Student: What is the target, and where does the binder sit?

Tutor: It is a thioredoxin from Eubacteriaceae. The binder, a nanobody, covers an exposed hydrophobic loop and a nearby strand rich in charged residues. Structures and binding effects alike are computed, not measured.

Student: Here is the target: MKQFRDISDIKEAICQDNFFILVFSSSNCNVCISVKENIQHLLNKYPYLNFYQVPIDELPAASGDFLVFTVPTVALFHQGKEVYRASRFIPFKELEDKILFYNENL

And the starting nanobody, numbered sequentially rather than by an antibody scheme: QVQLQESGGGLVQAGGSLRLSCAASGRTDSIDYIGWFRKAPGKEREFVAAIDWSDGSTYYADSVKGRFAFSRDNAKNTVYLQMNSLKPEDTAVYYCVALTISSNPNDPNKVKRYWGQGTQVTVSS

Co-folded model of the target and the binder:
């Protein structure tokens, strides 16, 4: 899972990507550990899908740019638009269903 | 489909208090989150506080925890941000923002954003 050091690098990468997930986390978030593990499972299953980790505690400006209220937050983007979001309690079955739906409509 | 009107900004001395209001109208039954973001000159927009509309859970940025308190009046579809112990660093335009997340099978969970016009908060030293 790719991690960024600068908010401008995140914006540049997602501007060029048509299908990706942002994972918003912090170092003091125990729930984020299990969410990252589940995301790694999805990454292994869907290797064509880019997952980008955004550490809000290291990059606080990202909270303003992506309207992130809490961590963990998972957001799915398709063709530059945010098409799915979940916070705190991530329903991974629903997320996977959205991945499959939007992959068929690439 | 959702309109937001902020009020309550102004000029206050450091250590003082202000109470911001955000009145929501339109399709307010579709709101999933409502919150406050702020933009200071020369800085990126940042999260301040939010409420999950369904269960009432509140979230705060670390920079405002213990000083700001979020509340709501469901009868008026209005949220409030009580800002105490204000610092010059809190000077910004404060925006009310609502997020709606559609679960309609024909609209696959689109995330929509609605912004107020902003209210200026100025904290003088």
């Amino acid at each position: 899972m790719k991690q960024f050091r600068d908010i401008s690098d995140i914006k540049e990468a997602i501007c060029q990507d048509n299908f990706f997930i942002l994972v918003f986390s912090s170092s003091n978030c125990n729930v984020c550990i299990s969410v990252k593990e589940n995301i790694q499972h999805l990454l292994n299953k869907y290797p064509y899908l880019n997952f980008y980790q955004v550490p809000i505690d290291e990059l606080p400006a990202a909270s303003g740019d992506f309207l992130v209220f809490t961590v963990p937050t998972v957001a799915l983007f398709h063709q530059g638009k945010e098409v799915y979001r979940a916070s705190r309690f991530i329903p991974f079955k629903e997320l996977e269903d959205k991945i499959l739906f939007y992959n068929e409509n690439l | 489909q959702v309109q937001l009107q902020e009020s309550g900004g102004g000029l206050v001395q450091a250590g003082g208090s202000l109470r911001l209001s955000c009145a929501a109208s339109g399709r307010t039954d579709s709101i999933d989150y409502i919150g406050w973001f702020r933009k200071a000159p020369g800085k990126e927009r940042e999260f301040v506080a939010a409420i999950d509309w369904s269960d009432g859970s509140t979230y705060y940025a670390d920079s405002v925890k213990g000083r700001f308190a979020f509340s709501r009046d469901n009868a008026k579809n209005t949220v409030y941000l009580q800002m105490n112990s204000l610092k010059p660093e809190d000077t910004a335009v404060y925006y009310c923002v609502a997020l709606t997340i559609s679960s309609n099978p024909n609209d696959p969970n689109k995330v929509k954003r609605y912004w107020g016009q902003g209210t200026q908060v100025t904290v003088s030293s």

Can you tell me whether N109V improves its affinity?

Tutor: No, predicted affinity drops. N109, in the binder's CDR3, has no stable target contact, yet with valine the complex cannot be modelled reliably. The contacts don't explain why. The starting design remains the incumbent, our best so far.

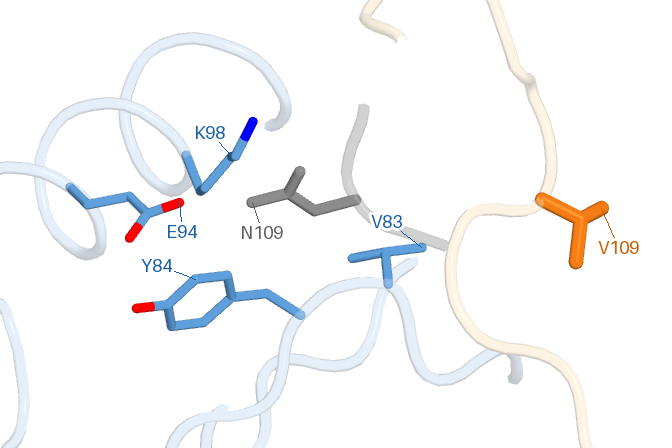
N109V overlaid on the earlier pose near target V83, Y84, E94 and K98, with the old side chain gray, the new orange and the target blue. Dashes in these pictures mark polar contacts in a single prediction; the text follows the consensus of the predictions, so the two can differ.

Student: True or false: relative to the incumbent, K110E would favor binding.

Tutor: True, as predicted. In CDR3, lysine only grazes target V83, whereas glutamate rests against target K81. Binder I101 also gains contact with target R85. A negative charge probably suits K81's neighborhood better than a positive one. This variant becomes the incumbent.

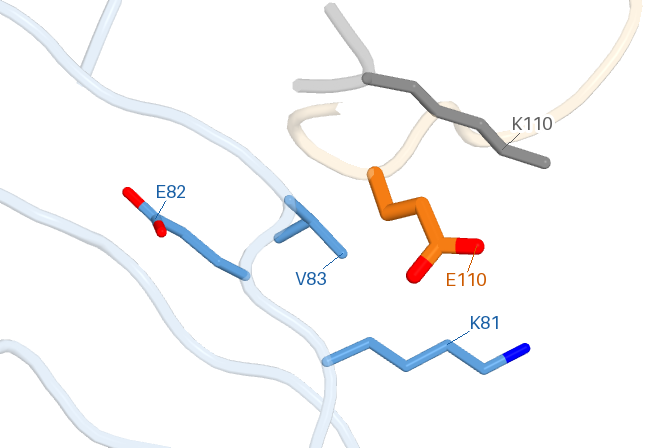
K110E with target K81, E82 and V83.

Student: Does V97R improve binding?

Tutor: No, predicted binding is much worse. V97, at the base of CDR3, lightly touches target L67, and arginine leaves no dependable pose. A long, charged side chain probably fits poorly beside that hydrophobic residue.

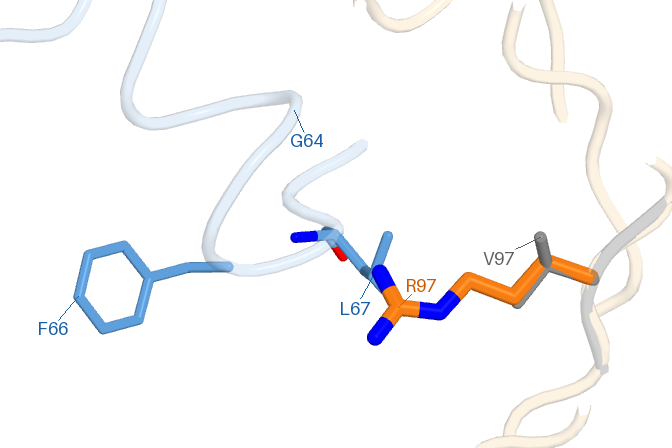
V97R overlaid on the earlier pose, with target G64, F66 and L67.

Student: Does Y33T weaken or strengthen the association?

Tutor: It strengthens it greatly in the prediction. Both residues at this CDR1 position lie against target F69, but the surroundings shift. Binder F37 reaches target S63, V97 settles against target L67, and R45 trades a hydrogen bond to target G64's backbone for a salt bridge with target D65. Binder E44 no longer sits near D65's like charge, though I101 loses target R85. The smaller side chain may let the loop seat better. Y33T is carried forward.

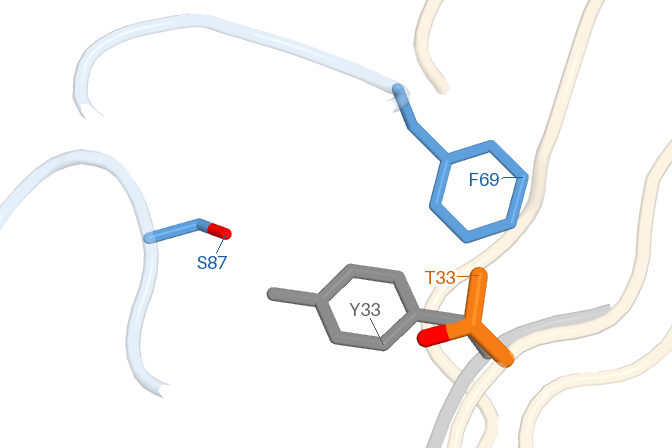
Y33T with target F69 and S87.

Student: Is R113S predicted to bind more strongly?

Tutor: No, far more weakly. R113, in CDR3, lies against target F66 and L67 and forms a salt bridge with target E82. Serine merely brushes L67, and binder V97 loses target F69. Arginine's reach and charge apparently outweigh its closeness to the positive target R85.

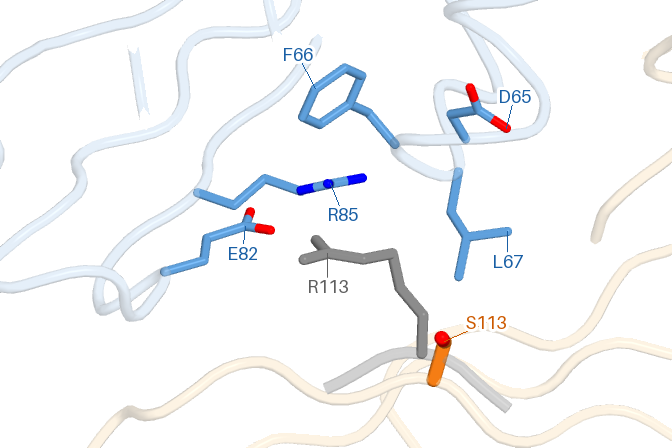
R113S with target D65, F66, L67, E82 and R85.

Student: Is the combination Y59F, A98D, L99F and P108A a gain in affinity?

Tutor: No, predicted affinity falls sharply, with no credible pose. In the incumbent, CDR2's Y59 touches target T70 and hydrogen-bonds to target R88, which phenylalanine's side chain cannot do. In CDR3, A98 grazes target L67, L99 contacts target F69 and R85, and P108's backbone bonds to target Y102. This variant cannot single out a culprit.

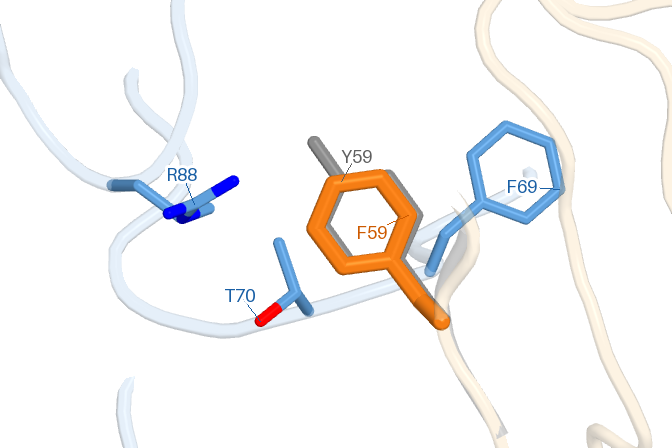
Y59F overlaid on the earlier pose, with target F69, T70 and R88.

Student: Can you tell me whether T33D, N109S, E110D and R113Y together improve affinity?

Tutor: No, computed affinity drops steeply. Binder D33 still touches target F69, but S109 loses asparagine's hydrogen bond to target K98, and D110 loses target K81. Y113 hydrogen-bonds to target E82 and R85 but gives up the salt bridge and target F66. The bridge from binder R45 to target D65 also goes. Losing charge pairs may matter, though these effects cannot be separated.

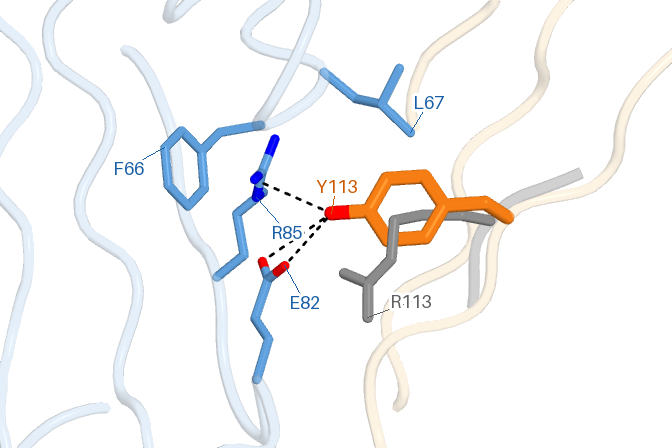
R113Y with the old binder overlaid on the new pose, beside target F66, L67, E82 and R85.

Student: True or false: L99F alone would favor binding.

Tutor: False; it is predicted to disfavor binding heavily. Leucine fits against target F69 and R85, while phenylalanine yields no trustworthy pose. The ring may be too bulky for that space. It could by itself account for the earlier combination's decline, without clearing its companions.

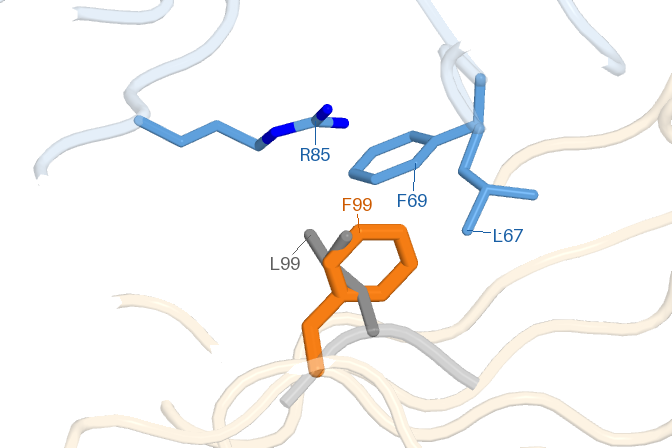
L99F with target L67, F69 and R85.

Student: Does T33F improve binding?

Tutor: No, modelled binding is much worse. Phenylalanine still meets target F69, but binder F37, V97 and R113 lose target S63, F69 and F66, respectively. Like tyrosine here, the ring seems to hinder close packing elsewhere.

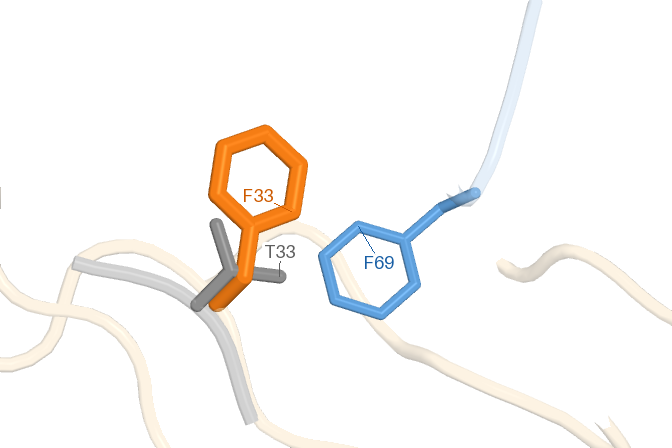
T33F with target F69.

Student: Does Y59R weaken or strengthen the association?

Tutor: It weakens it greatly in the prediction. Tyrosine lies against target T70 and R88, whereas arginine turns to target F69 and hydrogen-bonds to its backbone. Binder V97 and R113 also lose contacts. A positive charge plausibly makes a poor neighbor for R88.

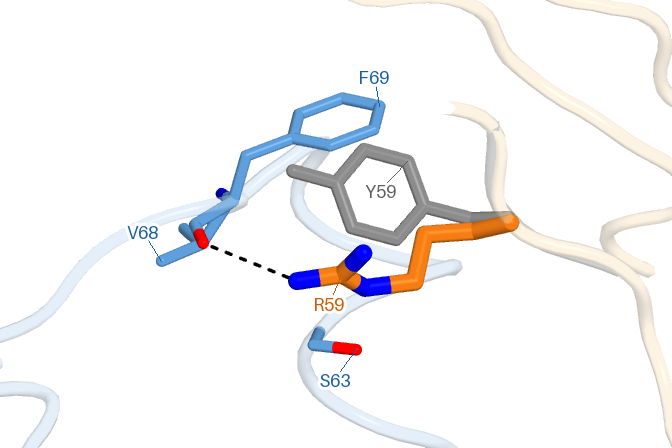
Y59R with the old binder overlaid on the new pose, beside target S63, V68 and F69.

Student: Is P108Y predicted to bind more strongly?

Tutor: No, much more weakly. Proline's backbone hydrogen bond to target Y102 disappears. Tyrosine instead bonds to target H78 and leans on target V83 and Y102, while binder V97 loses target F69. These new contacts may not repay the loss of proline's hold on CDR3's shape.

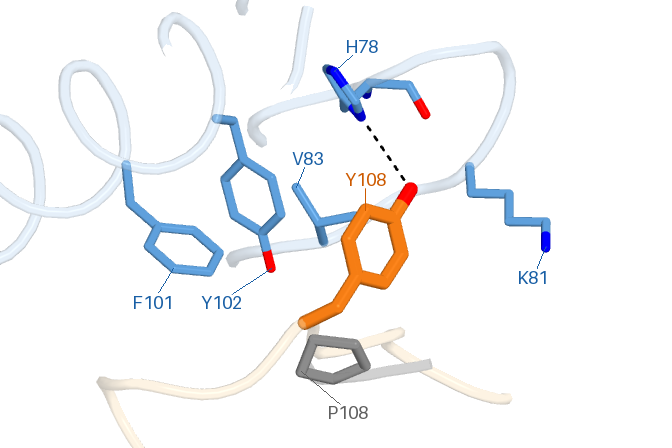
P108Y with target H78, K81, V83, F101 and Y102.

Student: Is the set S57F, Y59R, N109S and V111A a gain in affinity?

Tutor: No, predicted affinity is far lower, and the pose is uncertain. In the incumbent, CDR2's S57 skims target R88, N109 bonds to target K98, and V111 pairs backbones with target E82 while touching target Y84. Y59R is already unfavorable alone, so we learn little about the others.

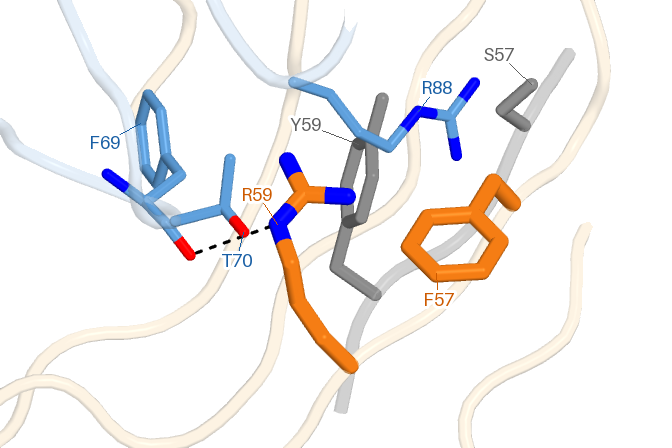
Y59R and S57F with target F69, T70 and R88.

Student: Can you tell me whether T33Y, T100I, S103G and N109D together improve affinity?

Tutor: No, predicted affinity drops heavily, with no reliable pose. T33Y restores the less favorable ring beside target F69, and N109D alters the partner of target K98. CDR3's T100 and S103 have no lasting target contacts. The earlier design with Y33 does hold a pose, so the other mutations probably contribute.

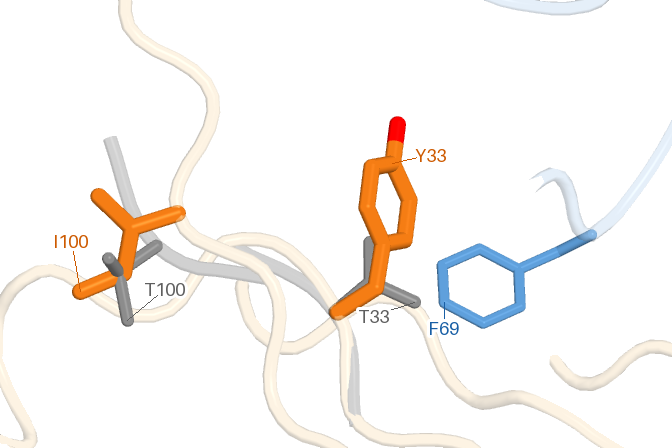
T33Y and T100I overlaid on the earlier pose, with target F69.

Student: True or false: L99G would favor binding.

Tutor: False; it is expected to disfavor binding strongly. Glycine removes the side chain that meets target F69 and R85, and no convincing pose remains. With phenylalanine also unfavorable, this position seems to need a medium-sized hydrophobic residue.

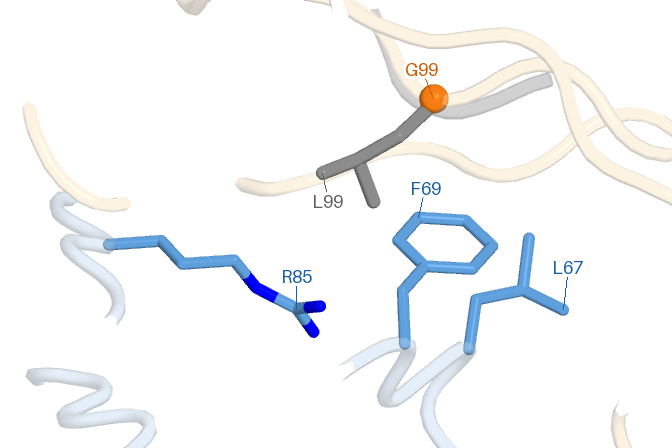
L99G overlaid on the earlier pose, with target L67, F69 and R85.

Student: Do T58S, L99I, N104D and D107E together improve binding?

Tutor: Yes, predicted binding improves. Isoleucine keeps target F69 and R85 and adds target L67. In CDR2, S58 newly grazes target R88. In CDR3, E107 preserves aspartate's salt bridge with target K81, while position 104 still has no stable contact. Binder N109 gains target V83 and a hydrogen bond to target Y102, although Y59 loses its bond to R88. Better hydrophobic fit is plausible, but no single mutation earns the credit. All four enter the incumbent.

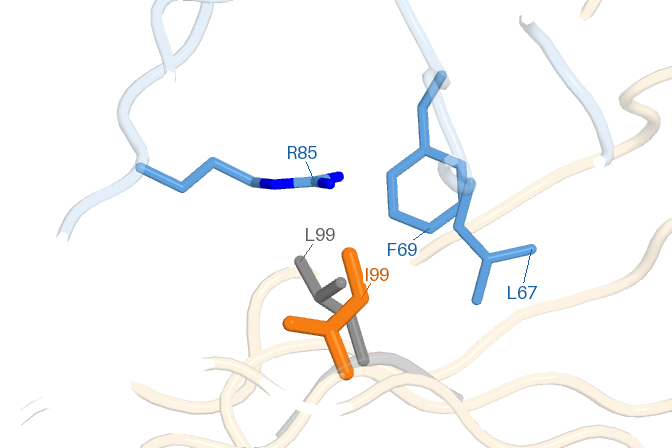
L99I with target L67, F69 and R85.

Student: Does P108G weaken or strengthen the association?

Tutor: It weakens it greatly in the prediction. The backbone bond to target Y102 vanishes, and binder E44, R45 and I99 lose target A61, G64 and R85, respectively. Since both tyrosine and glycine fare poorly, proline's constraint on the loop probably matters.

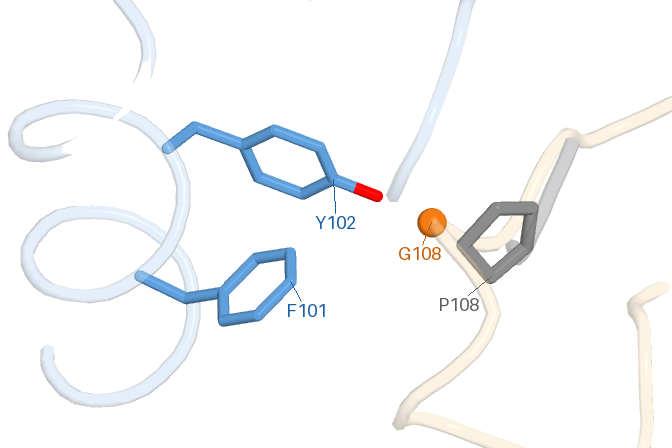
P108G with target F101 and Y102.

Student: Which design is best overall?

Tutor: The one carrying Y33T, T58S, L99I, N104D, D107E and K110E. It is predicted to bind far better than the start, with a confidently modelled interface: QVQLQESGGGLVQAGGSLRLSCAASGRTDSIDTIGWFRKAPGKEREFVAAIDWSDGSSYYADSVKGRFAFSRDNAKNTVYLQMNSLKPEDTAVYYCVAITISSDPNEPNEVKRYWGQGTQVTVSS

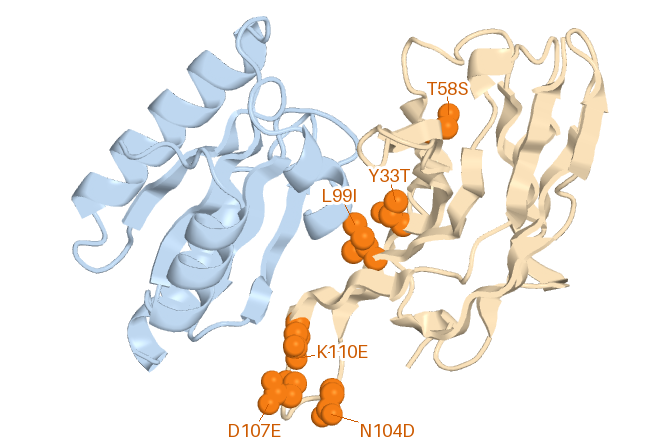
The final complex, with the target pale blue, the binder pale orange and side chains that differ from the start as orange spheres.

Student: What does this target want from a binder?

Tutor: The predictions favor a snug, largely hydrophobic cradle for target L67 and F69, built from binder F37, F47, A50, V97, I99 and W115. Small threonine suits position 33, and leucine or isoleucine suits 99.

Around that core, they favor complementary charges: binder R113 with target E82, R45 with target D65, and acidic residues at 107 and 110 near target K81. Binder Y59 covers target T70 and R88, V111 pairs with the target strand, and P108 and N109 meet the helix bearing K98 and Y102.

They disfavor aromatic rings at binder positions 33 and 99, glycine at 99, arginine at 59 or 97, valine at 109, and giving up P108 or R113.